Biochemist: The target is a RelE/StbE family mRNA interferase toxin from a type II toxin-antitoxin system of Verrucomicrobiota.

Target sequence: MSQATEIYSREFDSVFLKLPPRIRELVEAKIRDLGSHLADFPHRRLKGRSEYRLRAGDYRIIYEFDRARNILYLIAIGHRREVYR

Starting antibody Fv, numbered sequentially along each chain: VH: EVQLQESGPSLVKPSQTLSLTCSVTGDSITSHYWSWIRKFPGNKLEYMGYIDTDGEADYHPSLKSRISITRDTSKNQYYLQLNSVTTEDTATYYCARGGLDYWGQGTSVTVSS VL: DIVLTQSPATLSVTPGDSVSLSCRASQSISDFLHWYQQKSHESPRLLIKYASTLESGIPSRFSGSGSGTDFTLSINSVETEDFGMYFCQQSDDIPYTFGGGTKLEIK

Computed backbone of the complex, before any changes:
Amino acid sequence: MSQATEIYSREFDSVFLKLPPRIRELVEAKIRDLGSHLADFPHRRLKGRSEYRLRAGDYRIIYEFDRARNILYLIAIGHRREVYR
Amino acid sequence: EVQLQESGPSLVKPSQTLSLTCSVTGDSITSHYWSWIRKFPGNKLEYMGYIDTDGEADYHPSLKSRISITRDTSKNQYYLQLNSVTTEDTATYYCARGGLDYWGQGTSVTVSS
Amino acid sequence: DIVLTQSPATLSVTPGDSVSLSCRASQSISDFLHWYQQKSHESPRLLIKYASTLESGIPSRFSGSGSGTDFTLSINSVETEDFGMYFCQQSDDIPYTFGGGTKLEIK
């Protein structure tokens, strides 16, 4: 399957760039995997919201996607207790 | 081209562990997500969980305490273990590729004393 | 969990009839709804993905429609090979869930 186009929000980038190097590598690997399987990835939707979450250790990545256009929107990232507003 | 085949015992006693194997041909198990699904008497289908491309698994919340999905990449196989079974676990068990586009033939498992 | 409710439970028809099977979701699932056929002693076979996309190798008499909460599988001019169980399945949220099925049987 072709890799999705990844679009990152400013909020995502501001948190991501401050993460320890090992956590950044884990997050990048998880995003790449999600983006190569958008159509058949086991997406987990946030309760009562349009966004989805992806787990990376103790961190959570909040995303949306457009299956037809193969686009992945990285909305936010944070520690699992802090990222859900 | 892609084929999946379940194997394992057809009869398991209550409180024992159900162990099933899915053998995959025509595709690499490291290139996709792989699932276990079961069909109860009365035609109710339940998604049990999956194993991802990195070999990590995630499970239906109702089964989380007693289920394990693992793989052996050298054999191109992945596995289901379901602990502490009861008669309510009697079902036909299927393995399936991530998007549920390819299914195995299914294996009937009866849990009975 | 997203509940999928299929109706009717059973359809009794004569070959040549056209039929529609309903699947209703407990919340919006966009177009993340898929249809399967399961004949006696066989595994499920994917017919329609994403509400309306016909899977390769599936006869054109099958079609799907709907979005959000209400979905329909249509069979135009049922053939004898079409009798069996039909299930809908959602992929909007893990765990995936299935409808209770509709049995299509000969009258």

Structural biologist: Every structure and outcome here is a computed prediction, and none comes from an experiment.

Biochemist: What happens with VH T53N and VH G99H together?

Structural biologist: VH T53 hydrogen-bonds to target D33, and VH G99 only grazes target D40. The design is predicted to bind far more weakly than the starting antibody, which remains the template. It has no reliable placement on the target. A histidine ring may not fit where glycine sat, or asparagine may suit D33 poorly; the pair doesn't tell us which.

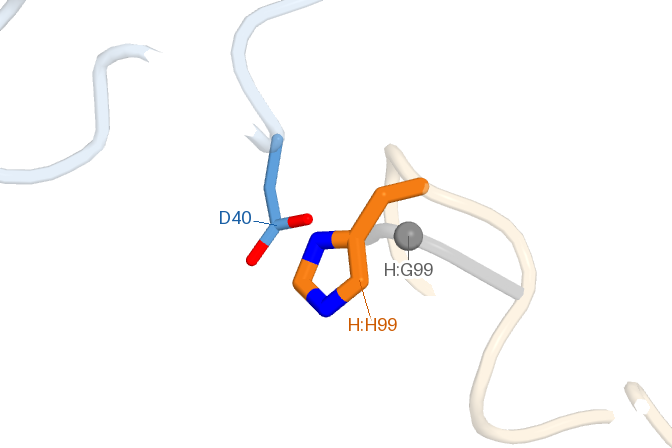
VH G99H beside target D40, with the old side chain in gray, the new one in orange and the target in blue. Dashes in these pictures mark polar contacts in a single prediction; the text goes by what most predictions agree on, which may be fewer bonds.

Biochemist: How about VH Y33F with VH Y50I?

Structural biologist: VH Y33 hydrogen-bonds to target D33 and rests against target H37, F41 and P42, while VH Y50 also meets P42. Predicted binding is much weaker, so both tyrosines stay. VH F33 keeps F41 and P42 but loses D33 and H37, and VH I50 still touches P42. VL Y96 gains contact with that proline, while VL I94 loses its backbone hydrogen bond to target H43. The missing hydroxyl at VH 33 and the missing ring at VH 50 could each contribute.

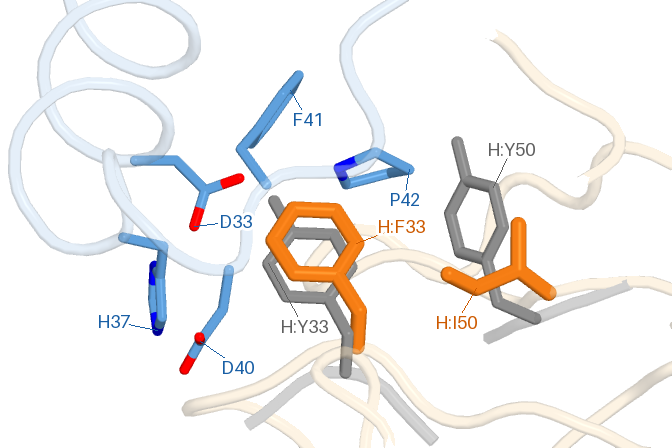
VH Y33F and VH Y50I with target D33, H37, D40, F41 and P42.

Biochemist: And VL Y50F on its own?

Structural biologist: That tyrosine, in CDR-L2, hydrogen-bonds to the backbone of target A39 and lies against target R67. This design is predicted to bind more tightly and becomes the template. Phenylalanine keeps R67 and replaces the hydrogen bond with nonpolar contact at A39. Across the interface, VH Y33 trades its bond to target D33 for contact with target D40, including a backbone hydrogen bond. Perhaps the VL hydroxyl barely repays the cost of shedding water, and a plain ring serves well beside alanine.

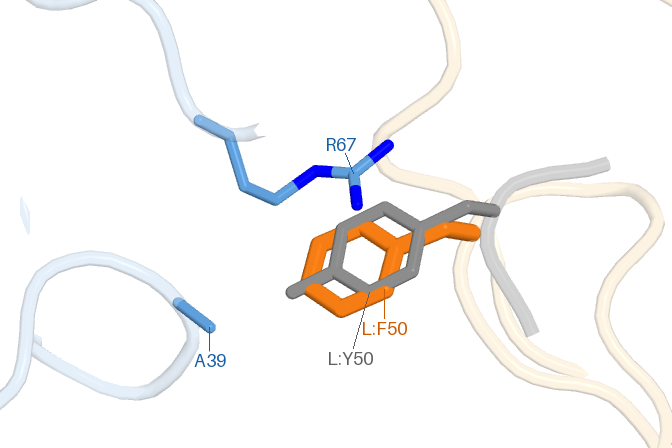
VL Y50F with target A39 and R67.

Biochemist: What does VH S31A do?

Structural biologist: VH S31, in CDR-H1, makes a hydrogen bond to target H37 through its own backbone. The prediction is essentially unchanged, and the template keeps serine. Alanine only brushes H37, which suggests that neither that bond nor the serine hydroxyl contributes much.

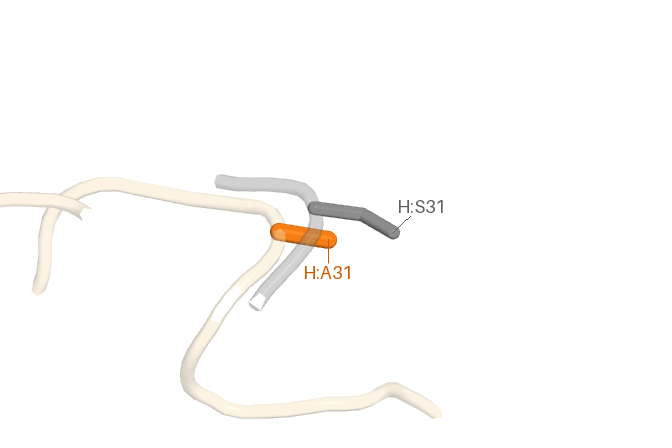
VH S31A, with no target residue near enough to be drawn.

Biochemist: Suppose we make VL I94V.

Structural biologist: VL I94, in CDR-L3, sits against target P42 and R44, and its backbone hydrogen-bonds to that of target H43. With valine, the antibody is predicted to bind more weakly, so isoleucine stays. Valine preserves all those interactions and also lies against H43, so the contacts don't explain the decline.

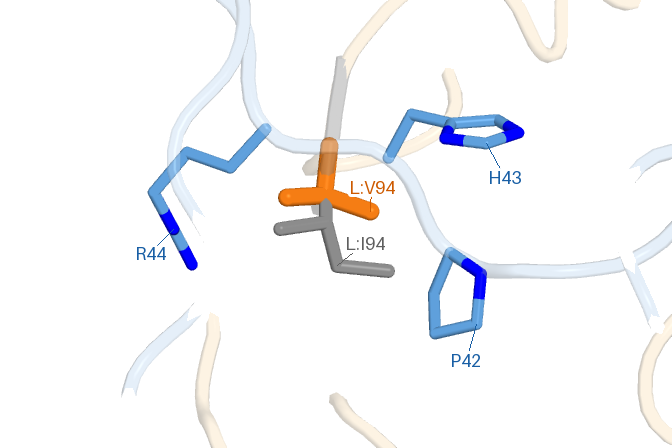
VL I94V with target P42, H43 and R44.

Biochemist: What about combining VL D31Y and VL D92E?

Structural biologist: VL D31 forms a salt bridge with target R67. VL D92 lies against target R45, forms a salt bridge with it and hydrogen-bonds to target Y52. The pair is predicted to bind far more weakly and is set aside. No dependable complex emerges. Tyrosine removes a charge facing arginine, while glutamate keeps its charge but carries it farther out. Either could upset the pairing with this basic patch.

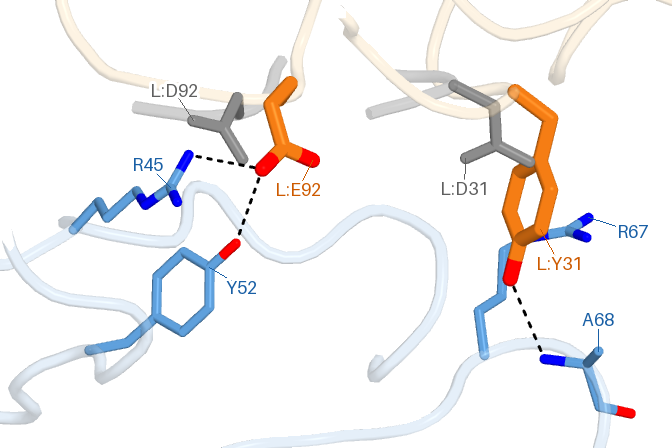
VL D31Y and VL D92E with target R45, Y52, R67 and A68.

Biochemist: How does VH D52A fare alongside VL I94T?

Structural biologist: VH D52 is just within reach of target K30, and VL I94 has its contacts with target P42, H43 and R44. Binding is predicted to be about the same, leaving the template as it is. VH A52 makes no lasting contact. VL T94 keeps P42 and the backbone bond to H43 but lets go of R44, and VH Y33 switches from target D40 back to D33. Given the valine result, threonine may be tolerated better, or the alanine may offset a loss.

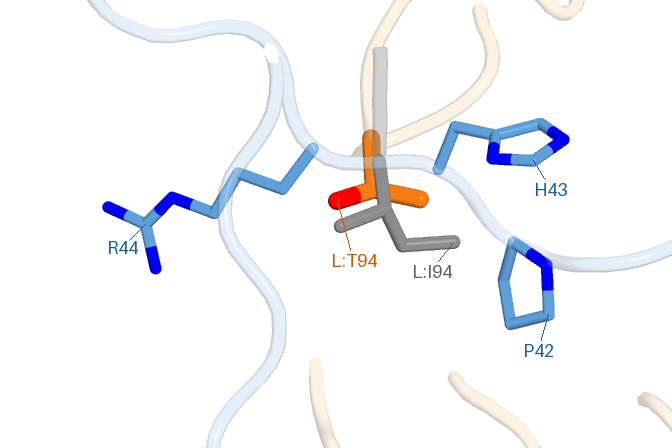
VL I94T with target P42, H43 and R44.

Biochemist: And VL S28D with VL I94S?

Structural biologist: VL S28 skims target R45, while VL I94 lies along the target's P42 to R44 stretch. Here predicted binding falls sharply, and neither substitution is kept. The bound arrangement is too uncertain to read. Serine lacks the branching shared by isoleucine, valine and threonine and might leave P42 poorly covered, but the added aspartate could also be responsible.

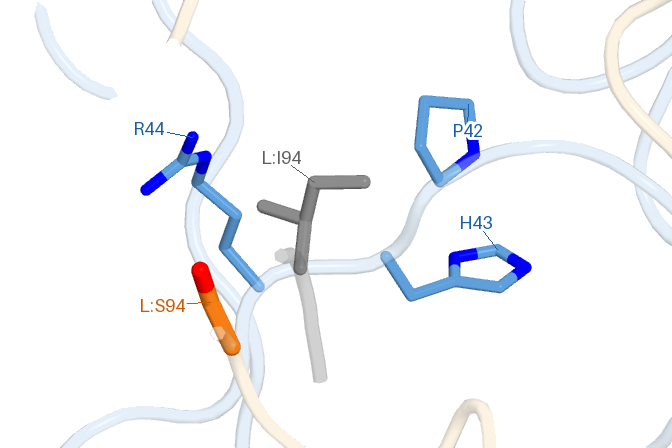
VL I94S with target P42, H43 and R44.

Biochemist: What comes of VL F32I alone?

Structural biologist: VL F32, in CDR-L1, rests against target F65. The isoleucine design is predicted to bind much more weakly, so phenylalanine stays. It cannot be positioned on the target with confidence. Since both residues are hydrophobic, I infer that shape matters: a flat ring probably meets F65 in a way that a shorter, branched side chain cannot.

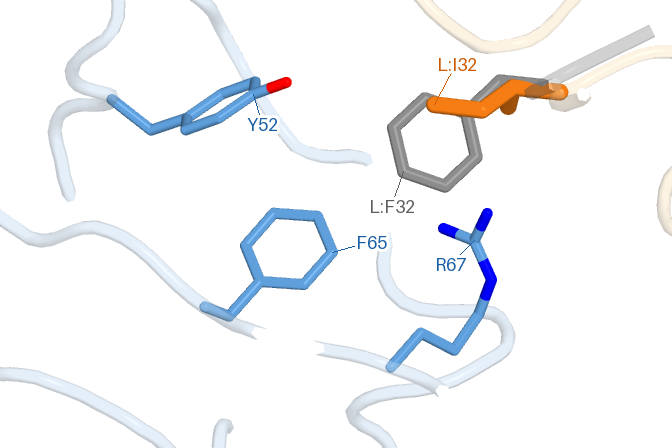
VL F32I with target Y52, F65 and R67.

Biochemist: Take VH G98I together with VL D93T.

Structural biologist: VH G98, in CDR-H3, hardly reaches target D40. VL D93 lies against target R45 and hydrogen-bonds to its backbone. Tighter binding is predicted, and both substitutions enter the template. VH I98 now rests on target D40 and P42, and VL T93 preserves both interactions with R45. VH Y33 leaves D40 to bond with target D33 and touch H37, VL F32 picks up target R67, and VH S31 loses its bond to H37. Isoleucine plausibly fills a gap beside the proline, though the credit belongs to the pair. A charge at VL 93 appears dispensable.

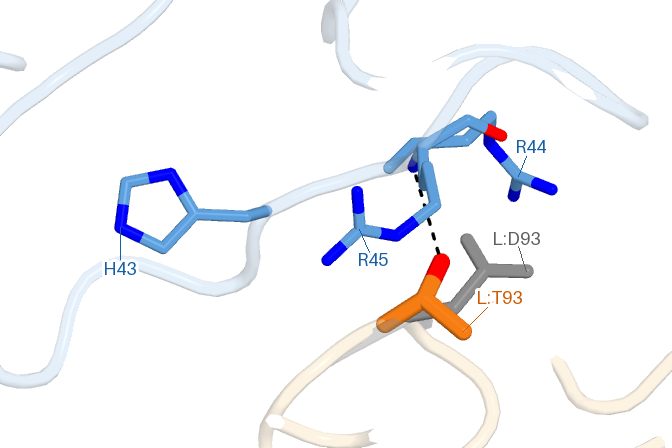
VL D93T with target H43, R44 and R45.

Biochemist: What if VL F32H is paired with VL F50Y?

Structural biologist: VL F32 now touches target F65 and R67, and VL F50 touches target A39 and R67. They are predicted to bind about as tightly as the template, which keeps its phenylalanines. VL H32 holds F65 but loses R67, VL Y50 restores the hydrogen bond to the A39 backbone, and VH Y33 slips off target H37. Histidine's flat ring may do what isoleucine could not. The earlier advantage of phenylalanine at VL 50 may also depend on its surroundings.

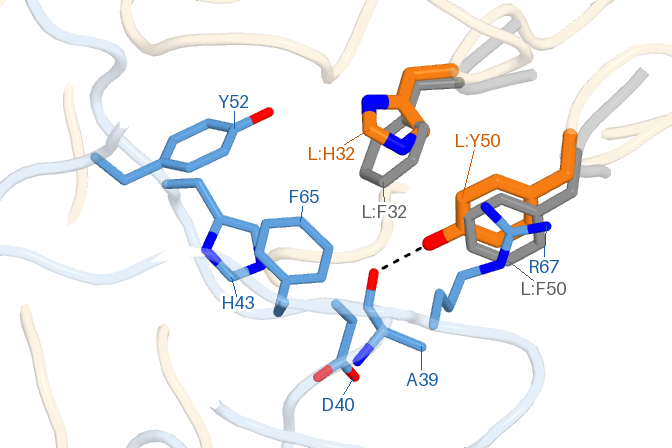
VL F32H and VL F50Y with target A39, D40, H43, Y52, F65 and R67.

Biochemist: How about VL F50I plus VL D92S?

Structural biologist: VL F50 lies against target A39 and R67, and VL D92 pairs with target R45 and hydrogen-bonds to target Y52. This combination is predicted to bind far more weakly and is dropped. The prediction settles on no trustworthy binding mode. It removes both a ring beside one arginine and the charge facing another, and either loss could be costly.

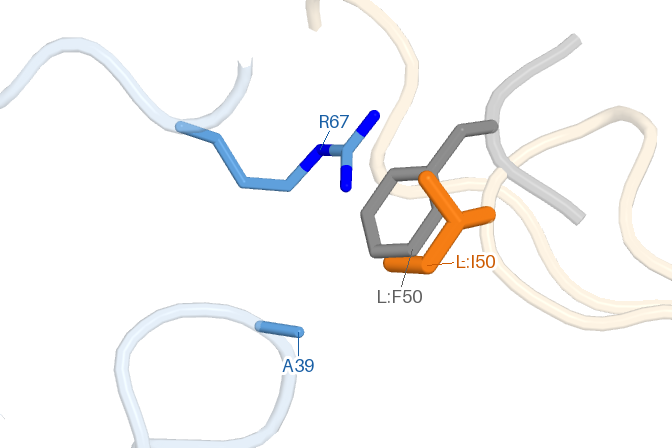
VL F50I with target A39 and R67.

Biochemist: What do VH T53K and VL S30Q do together?

Structural biologist: In the present template, VH T53 makes only glancing contact with target D33, and VL S30 has no consistent partner. The design is predicted to bind more tightly, so it takes over as the template. VH K53 forms a salt bridge with D33, on the target's helix, and VL Q30 hydrogen-bonds to target Y52, on a strand. Both longer side chains seem to reach partners that the short ones largely miss, although their separate contributions are unknown.

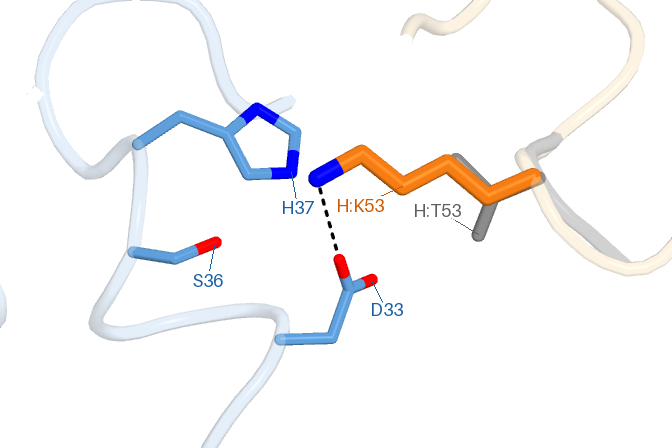
VH T53K with target D33, S36 and H37.

Biochemist: And VL F32W by itself?

Structural biologist: The phenylalanine sits against target F65 and R67. Tryptophan leaves predicted binding about level, and the template is unchanged. The larger ring keeps both partners and extends to target A39 and H43, while VH D52 gains a salt bridge with target K30. The added contacts bring no clear benefit, which fits a site that needs a ring but gains little from a bigger one.

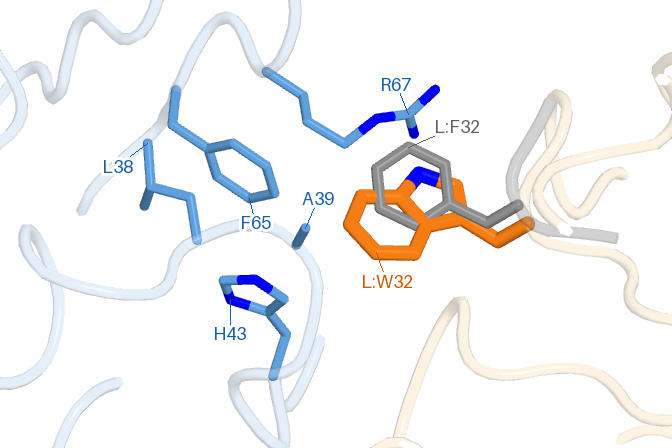
VL F32W with target L38, A39, H43, F65 and R67.

Biochemist: What happens with VL I94E and VL Y96L?

Structural biologist: VL I94 meets target P42 and R44 and bonds to the H43 backbone, while VL Y96 lightly touches target D40, F41 and P42. Much weaker binding is predicted, and the template keeps both residues. There is no convincing bound structure to inspect. Glutamate might pair with R44, but it would also put a charge against proline, and leucine may remove a ring that supports the loop. Both explanations are tentative.

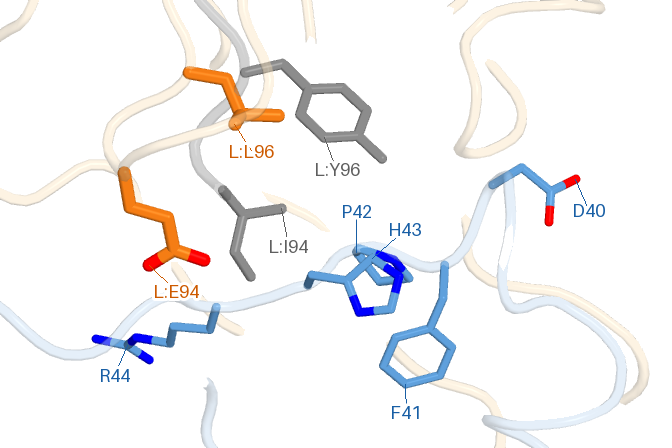
VL I94E and VL Y96L with target D40, F41, P42, H43 and R44.

Biochemist: How does VH Y33V with VH D52E turn out?

Structural biologist: VH Y33 hydrogen-bonds to target D33 and lies against D33, H37, F41 and P42, whereas VH D52 scarcely touches target K30. The design is predicted to bind far more weakly and is not carried forward. VH V33 has no stable contact, and VH E52 brings its negative charge close to target D33. VL T93 gains a hydrogen bond to the target H43 backbone, but that is apparently too little against the lost ring and the likely repulsion.

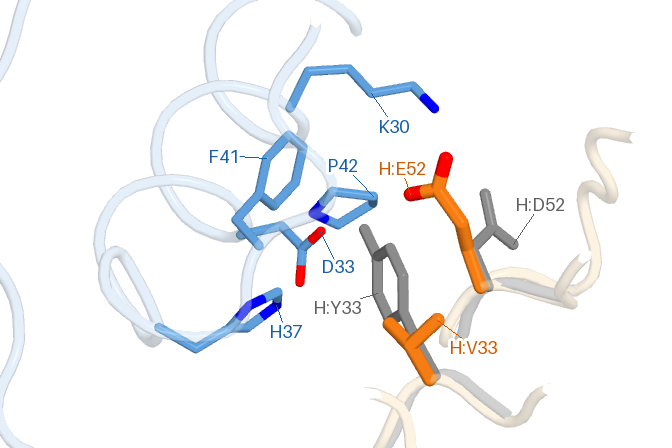
VH Y33V and VH D52E with target K30, D33, H37, F41 and P42.

Biochemist: Which design comes out best overall?

Structural biologist: The one carrying VH T53K and G98I with VL S30Q, Y50F and D93T. It is predicted to bind far more tightly than the starting antibody, with a confidently modelled interface.

Final sequence: VH: EVQLQESGPSLVKPSQTLSLTCSVTGDSITSHYWSWIRKFPGNKLEYMGYIDKDGEADYHPSLKSRISITRDTSKNQYYLQLNSVTTEDTATYYCARIGLDYWGQGTSVTVSS VL: DIVLTQSPATLSVTPGDSVSLSCRASQSIQDFLHWYQQKSHESPRLLIKFASTLESGIPSRFSGSGSGTDFTLSINSVETEDFGMYFCQQSDTIPYTFGGGTKLEIK

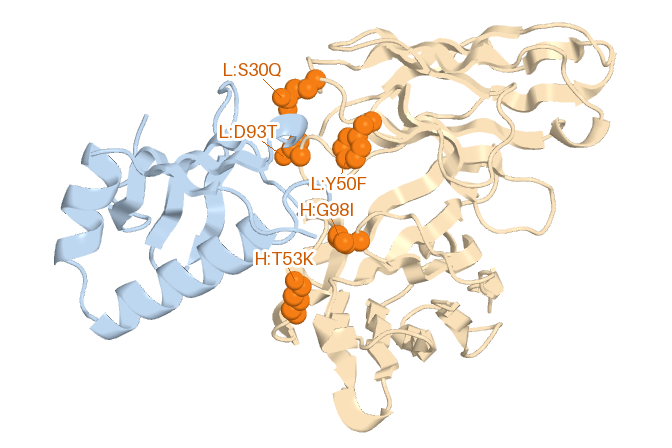
The whole final complex, with the target in pale blue, the antibody in pale orange and the side chains that differ from the start as orange spheres.

Biochemist: So what does this target want from a binder?

Structural biologist: The predictions favor covering the target's H37 to R45 loop, especially P42, with rings and branched nonpolar side chains: VH Y33, Y50 and I98, and VL I94, whose backbone also pairs with target H43. They favor an aromatic ring at VL 32 against target F65, and phenylalanine at VL 50 against target A39 and R67.

Around that core, the favored design matches charges. VH D58, VL D92 and VL D31 face target R44, R45 and R67, respectively, and VH K53 faces target D33. Neutral polar residues complete it, with VL Q30 bonding to target Y52 and VL T93 to the target R45 backbone.

The predictions argue against isoleucine at VL 32 and valine at VL 94, each tested alone. Less certainly, because the evidence comes from pairs, they argue against replacing VH Y33, VH Y50, VL D31 or VL D92, adding bulk at VH 99, putting serine or glutamate at VL 94, or bringing an acid close to target D33.